Biochemist: How does a nanobody grip a site where hydrophobic strands lie beside loops rich in glycine and aspartate? The target is serine O-acetyltransferase from Halobacteriales.

Target sequence: MMIDRIITYPVQFLLNTIRWLFYGTYNSIVAQDVRFLFSSFCSQRLPLSTSFPHPVGVVISSDSPIGENVSILQNVTIGGNGDGIAPRIGDDVTIHSGAVVVGDIDIGDGAVIGANSVVLSDVPAGATVVGAPAHVVKEP

Starting nanobody: QVQLQESGGGLVQAGGSLRLSCAASGSISSFSLITWYRQAPGKQREWVATMLGDVIRVYASSVEGRFTLSRDNAKNTVYLQMNSLKPEDTAVYYCNLRYRKKEYWGQGTQVTVSS

The two are predicted to dock like this:
Amino acid sequence: MMIDRIITYPVQFLLNTIRWLFYGTYNSIVAQDVRFLFSSFCSQRLPLSTSFPHPVGVVISSDSPIGENVSILQNVTIGGNGDGIAPRIGDDVTIHSGAVVVGDIDIGDGAVIGANSVVLSDVPAGATVVGAPAHVVKEP
Amino acid sequence: QVQLQESGGGLVQAGGSLRLSCAASGSISSFSLITWYRQAPGKQREWVATMLGDVIRVYASSVEGRFTLSRDNAKNTVYLQMNSLKPEDTAVYYCNLRYRKKEYWGQGTQVTVSS
Repeated sequence: MMIDRIITYPVQFLLNTIRWLFYGTYNSIVAQDVRFLFSSFCSQRLPLSTSFPHPVGVVISSDSPIGENVSILQNVTIGGNGDGIAPRIGDDVTIHSGAVVVGDIDIGDGAVIGANSVVLSDVPAGATVVGAPAHVVKEP
Repeated sequence: QVQLQESGGGLVQAGGSLRLSCAASGSISSFSLITWYRQAPGKQREWVATMLGDVIRVYASSVEGRFTLSRDNAKNTVYLQMNSLKPEDTAVYYCNLRYRKKEYWGQGTQVTVSS
């Protein structure tokens, strides 16, 4: 009984911690997927609605406001430099794999950032952009 | 008002190296977005590389592995080290600085790579 308690409590604590990380991912990027902890970087608290379909290689500036229902795929960089100047991401934005979004820019609500694009300028709401540097290929 | 001055262009043989400099007349914020563009005669301006701070450096696929961005904050200068140069790298190279919705351009420096 003593041995069972000693072994059970540490194992149960570890399992509950892992469970909290996975189920608590609703509540923060750090807890959404353990793979994010080892392969990505974001030190800000994000909206609960943020989605990371493939949470690998993601870097998000702590100064970037992120809207609701944003989807961020693998190898995305949202880059600011720590003086409060960073990309501002609207609601319902989708940022496809390998995209780089940097600078003092606004990404409008519902925008779609194409894979491997380099976004250096504002993106209109509802627009789809692709390329390096990114350009609009679909208006809202 | 920021003024940008490119330098370091010139004539070089294929396989050679050049280092371009972009010097600013005032302090370059570490939060400034520095971009190099190039334009060959009769072609559209082409994005080459972008730098933000000390961490973010992105390169066009045509130059990745050959070109390297760096900066010297004490000199308010950003560098583009160009190695393994090819004739298709021949262009006028422009430095661009963007900060707080303001955009500044240099006058350009010619790079010519002979075969």

Structural biologist: Every structure and binding effect here is computed, not measured. Numbering is sequential along each chain, not by an antibody scheme. Initially, nanobody W47, I56 and V58 cover target valines, while nanobody R100 and K101 pair with target aspartates.

Biochemist: Where does F31H/T50K/R98Y stand against the starting sequence?

Structural biologist: Behind it in predicted binding. Nanobody F31 originally rests on the target's N81–D83 loop, T50 grazes target L120, and R98 hydrogen-bonds to target S121 and the L120 backbone. The mutant cannot be placed reliably, so its contacts are unknown.

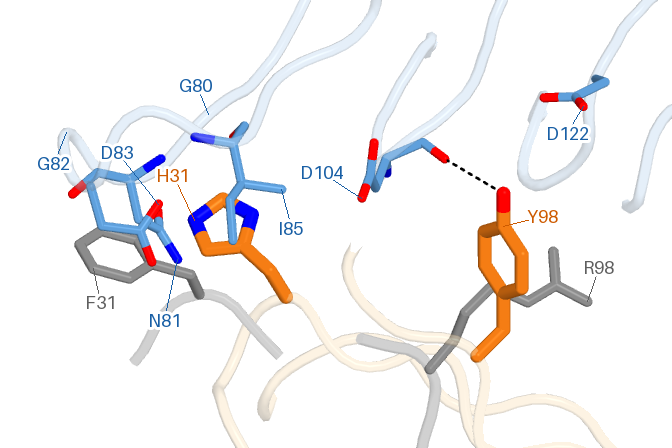
F31H/R98Y, with old side chains gray, new ones orange, and target residues including N81, D83 and D122 blue. Here and below, any dashes link polar atoms that lie close in one sampled model; only those that persist from model to model count as bonds in the text.

Biochemist: Should T35D/R98K/R100A be avoided?

Structural biologist: Yes, predicted binding drops. The pose is uncertain, but alanine cannot keep the salt bridge from nanobody R100 to target D83, and T35D introduces charge near target L120. Either could contribute.

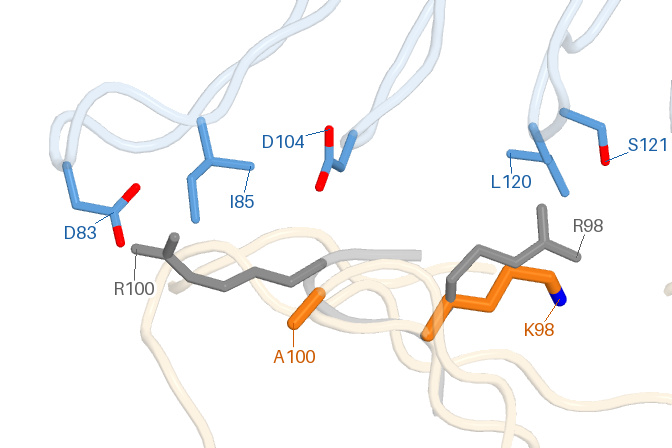
R100A/R98K overlaid on the parent pose, with target D83, I85, L120 and S121.

Biochemist: Which binds more strongly, L52I/G53D or the parent sequence?

Structural biologist: The parent sequence, by prediction. Its L52 lies against target G80 and N81, with G53 at the edge. Altered branching or added charge may suit that acidic loop poorly, though no dependable pose shows this.

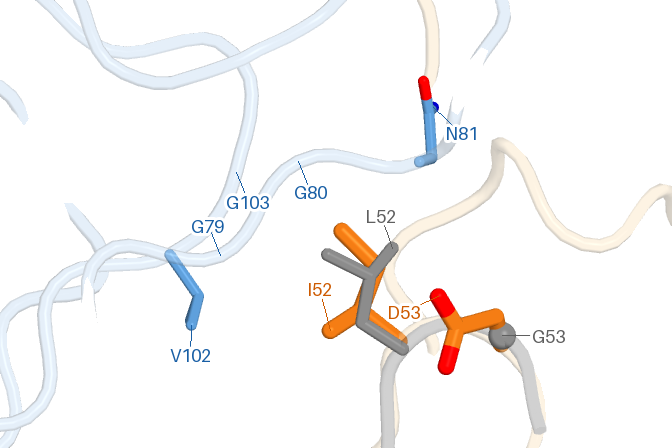
L52I/G53D beside target G79, G80 and N81.

Biochemist: Does V55E reduce affinity?

Structural biologist: No, it raises predicted affinity and joins the parent sequence. Neither valine nor glutamate at this CDR2 position touches the target consistently, so contacts don't explain the gain.

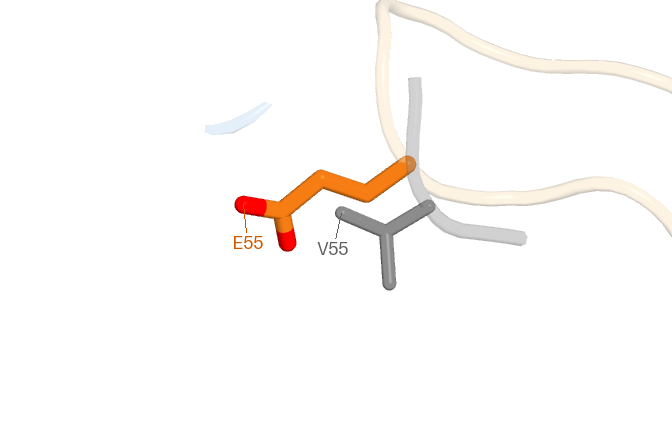
V55E, with no target residue close enough to draw.

Biochemist: Where does L33Y/T50N/V58R stand?

Structural biologist: Far behind the parent sequence in the predictions, with no reliable pose. Nanobody L33 and T50 normally meet target L120, and V58 meets target V100. More polar replacements plausibly mismatch that hydrophobic surface.

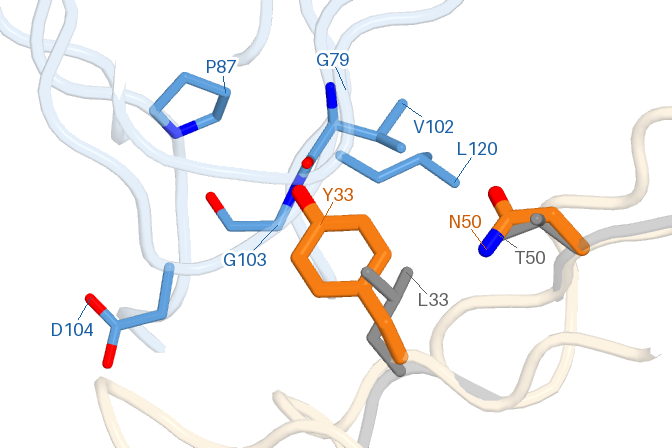
L33Y/T50N overlaid on the parent pose, with target V102, D104 and L120.

Biochemist: Should I avoid L33F/I56L?

Structural biologist: Yes, computed binding falls sharply. In the parent sequence, L33 touches target L120, and I56 touches target G79 and V102. Both replacements remain hydrophobic, suggesting that shape matters, but the new contacts are unresolved.

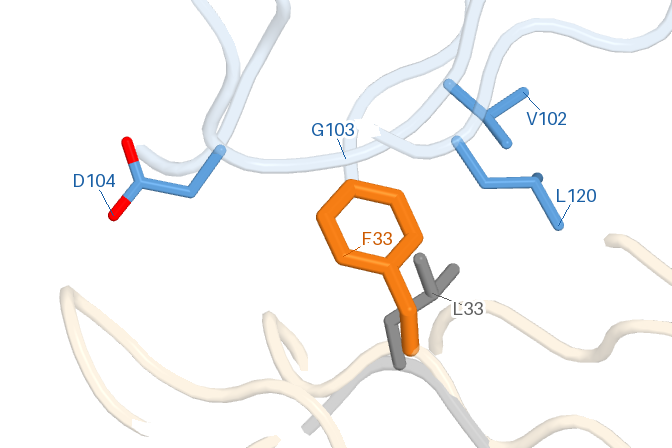
L33F overlaid on the parent pose, with target V102 and L120.

Biochemist: How does F31T/T50S/R98G rank?

Structural biologist: The parent sequence is predicted to bind more strongly. Nanobody T31 still covers the target's N81 loop, and S50 still meets target L120. Glycine, however, loses the hydrogen bond from nanobody R98 to that leucine's backbone, a possible cause that this mutant doesn't isolate.

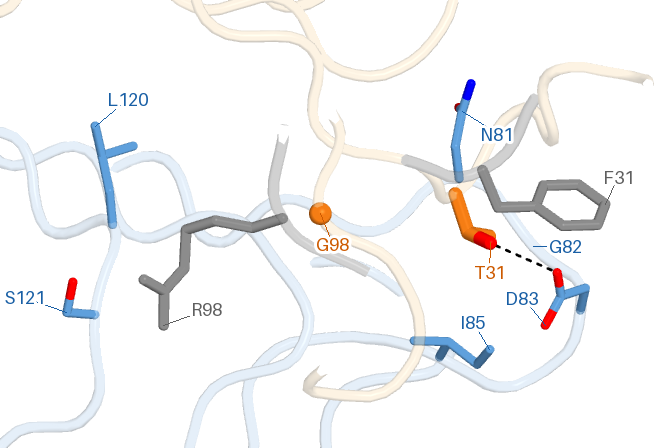
F31T/R98G with target N81, D83, L120 and S121.

Biochemist: Does T35W/T50K lower affinity?

Structural biologist: Yes, the predicted loss is large. Nanobody T50 sits against target L120, which T35 just brushes. A bulky ring and a charge may be hard to accommodate there, although the mutant's placement is uncertain.

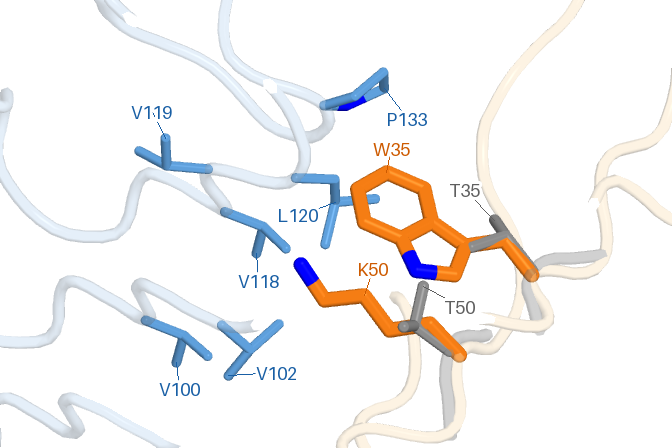
T35W/T50K overlaid on the parent pose, with target V102, V118 and L120.

Biochemist: Where does L33F/V58I fall relative to the parent sequence?

Structural biologist: Behind it, as modelled, and without a trustworthy pose. Both mutations enlarge side chains already touching target L120 and V100, so crowding is possible. L33F again has a companion mutation, leaving its own effect unclear.

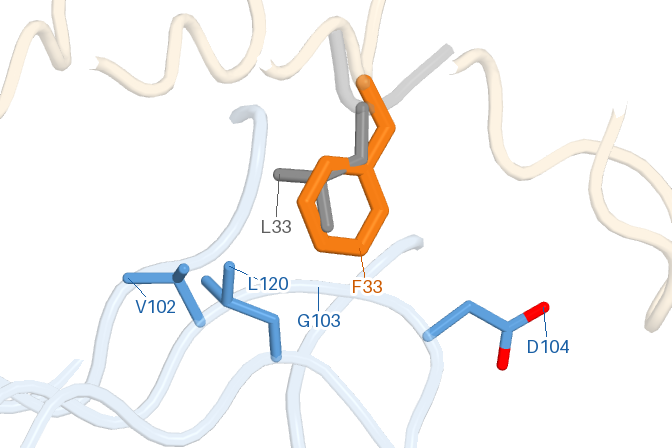
L33F on the parent pose, beside target V102, G103, D104 and L120.

Biochemist: Is K101Y one to avoid?

Structural biologist: Yes, predicted binding drops steeply. Despite nearby target R88, nanobody K101 in CDR3 forms salt bridges with target D106 and D122 and hydrogen-bonds to the D104 backbone. The new pose is unclear, but neutral tyrosine cannot replace those salt bridges, which probably explains the loss.

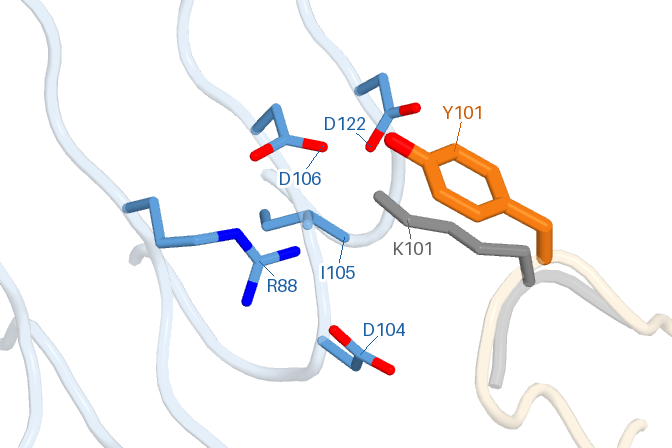
K101Y overlaid on the parent pose, with target R88, D104, D106 and D122.

Biochemist: Which is stronger, L52Y/I56Q/R98I or the parent sequence?

Structural biologist: The predictions favor the parent sequence. The mutant adds bulk beside target G80 and N81, brings polarity toward target V102, and removes a hydrogen-bond donor to target L120. With no settled pose, I cannot separate these effects.

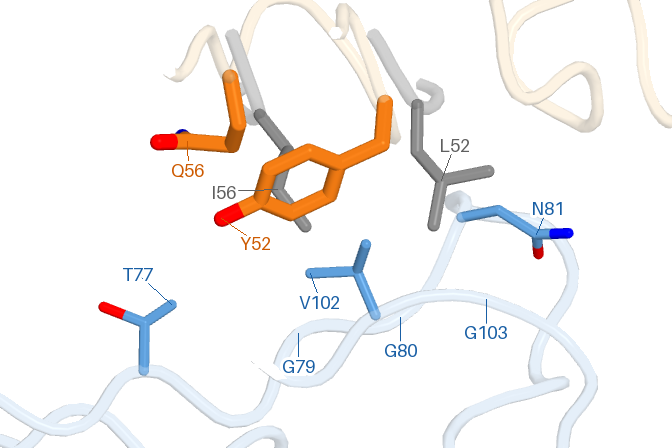
L52Y/I56Q with target G79, G80, N81 and V102.

Biochemist: Does F31M/G53S/I56D weaken binding?

Structural biologist: Yes, greatly, by prediction. Nanobody positions 31 and 53 border target N81, while I56 covers target G79 and V102. Aspartate on that nonpolar patch could be costly, but no reliable structure emerges.

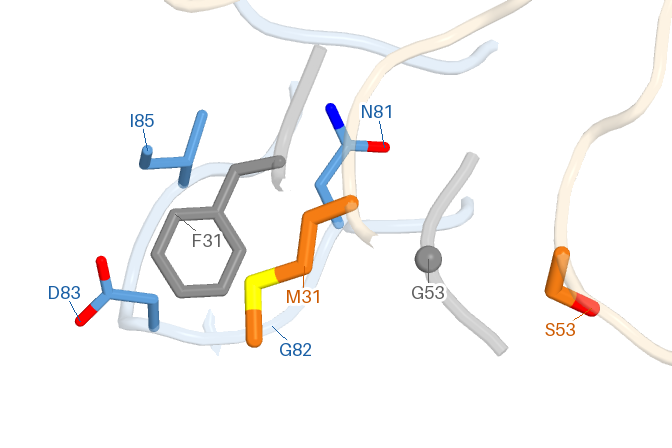
F31M/G53S with target N81, G82, D83 and I85.

Biochemist: Where does F31K/G53N/R57L stand?

Structural biologist: Ahead in predicted binding, so it becomes the parent sequence. Nanobody K31 keeps phenylalanine's packing against target N81 and D83 and adds a hydrogen bond to the N81 backbone. Nanobody N53 skims that loop, and position 57 makes no lasting contact before or after. Nanobody I56 loses contact with target V102, and R98 loses its bond to target L120. Lysine plausibly suits the acidic loop, but no mutation earns the credit alone.

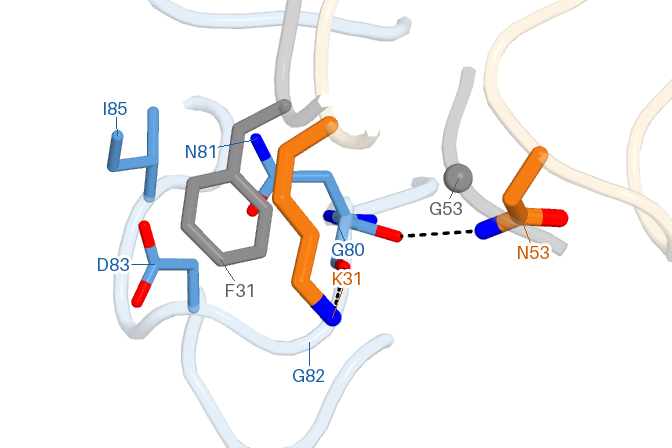
F31K/G53N with target G80, N81 and D83.

Biochemist: Should I28V/I34T be avoided?

Structural biologist: No, it boosts computed binding, and both mutations carry forward. Neither CDR1 position contacts the target steadily, before or after, and nanobody R98 loses its hydrogen bond to target S121. The contacts leave this gain unexplained.

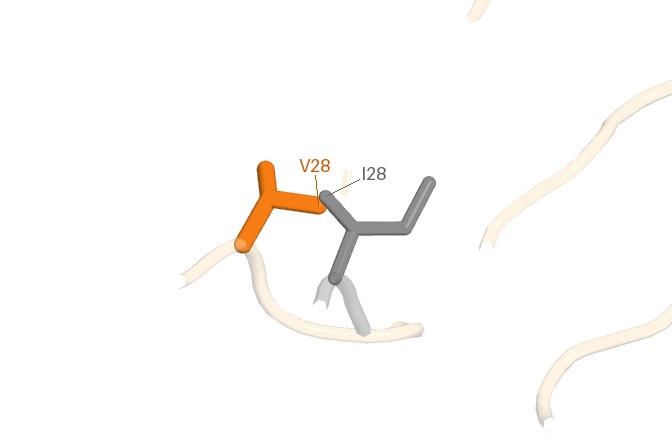
I28V, with no target residue within drawing range.

Biochemist: How does L52F rank against this parent sequence?

Structural biologist: Lower in predicted affinity. Phenylalanine extends the packing to target G103, but position 52 loses its backbone hydrogen bond to target N81. Nanobody K31, N53 and R100 also lose hydrogen bonds to that loop, suggesting that the ring disturbs its fit.

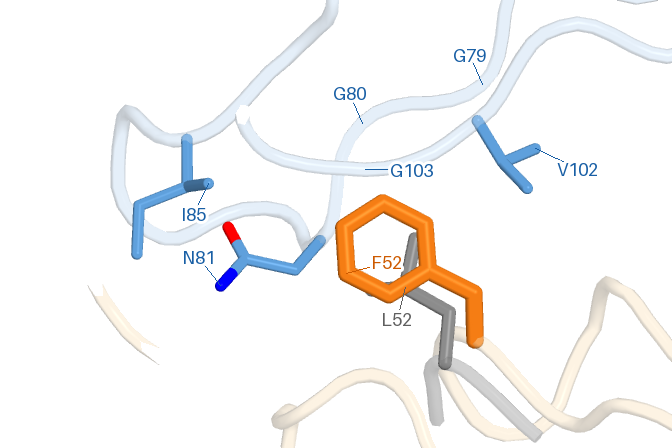
L52F with target G80, N81, V102 and G103.

Biochemist: Does L33Y alone reduce affinity?

Structural biologist: Yes, modelled affinity falls. Leucine rests on target V102, whereas tyrosine reaches target I85 and G103 and hydrogen-bonds to the D104 backbone. Meanwhile, nanobody L52 and N53 lose their bonds to target N81, which may outweigh the new contacts.

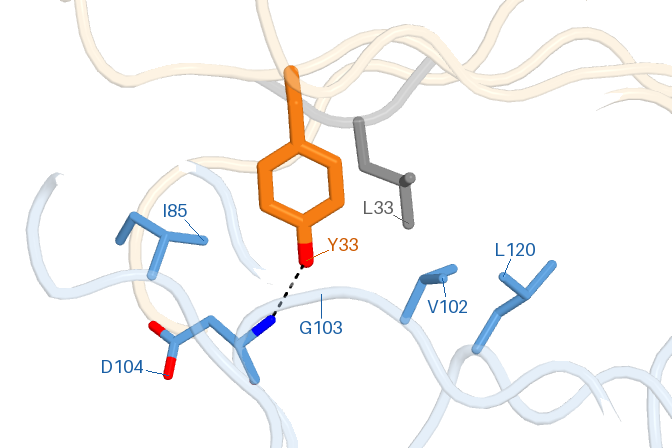
L33Y with target I85, V102, G103 and D104.

Biochemist: Where does N53S/R98K stand?

Structural biologist: It trails the parent sequence in the predictions. Nanobody K98 bonds to the target L120 backbone, as R98 does again in this parent sequence, and adds target S121. The shorter serine loses asparagine's hydrogen bond to target N81, and nanobody L33 leaves target V102. N53S seems the likelier cause, though it isn't isolated.

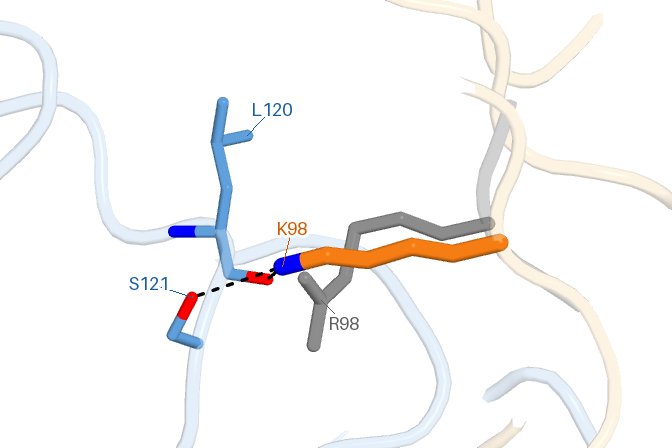
R98K with target L120 and S121.

Biochemist: Should I steer clear of T50V/Y59T?

Structural biologist: Yes, expected binding is far weaker. Nanobody position 50 still only grazes the target, and position 59 has no stable contact either way. Nanobody K31 and L52 lose hydrogen bonds to target N81, but other bonds form, so contacts explain the drop only partly.

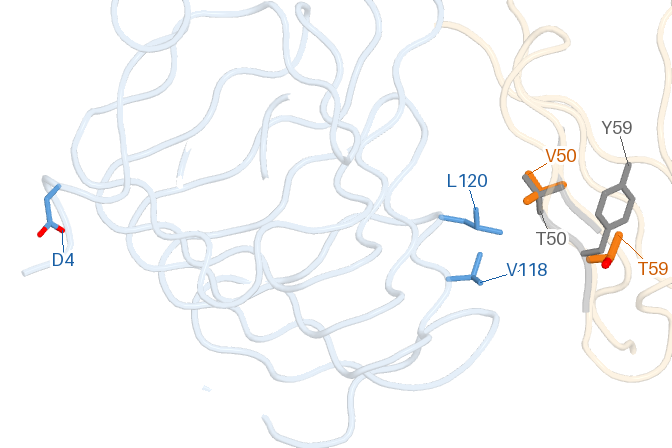
T50V/Y59T with target D4, V118 and L120.

Biochemist: Which design is best overall?

Structural biologist: I28V/F31K/I34T/G53N/V55E/R57L. It is predicted to bind far better than the start, with moderate confidence in its interface.

Its sequence: QVQLQESGGGLVQAGGSLRLSCAASGSVSSKSLTTWYRQAPGKQREWVATMLNDEILVYASSVEGRFTLSRDNAKNTVYLQMNSLKPEDTAVYYCNLRYRKKEYWGQGTQVTVSS

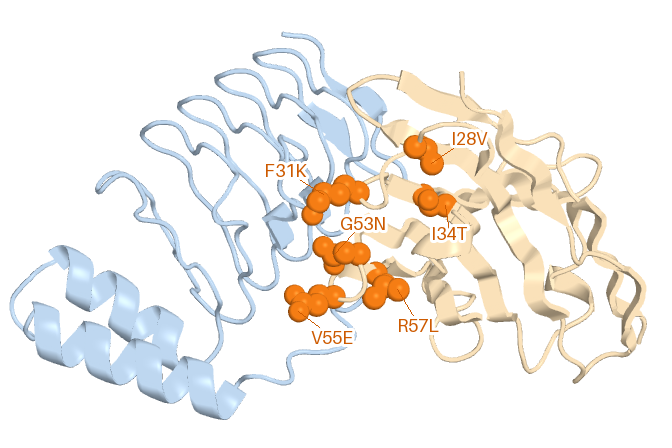
The final complex, with the target pale blue, the nanobody pale orange and mutated side chains as orange spheres.

Biochemist: What does this target want from a binder?

Structural biologist: The predictions favor a positive charge at nanobody position 101, facing target D106 and D122. Around target N81, they favor leucine at nanobody position 52, flanked by hydrogen-bond donors such as K31 and N53. Nanobody R98 and R100 bond to the target backbone at L120 and D83, while Y99 covers target I85.

For the nonpolar surface, they favor keeping the nanobody's aliphatic L33, I56 and V58 against target V102, G79 and V100, with framework Y37 and W47 against target P133. They disfavor tyrosine at nanobody position 101, aromatic rings at 33 or 52, and combinations that push charge onto the hydrophobic patch. Extra contacts elsewhere do not appear to repay lost hydrogen bonds to target N81.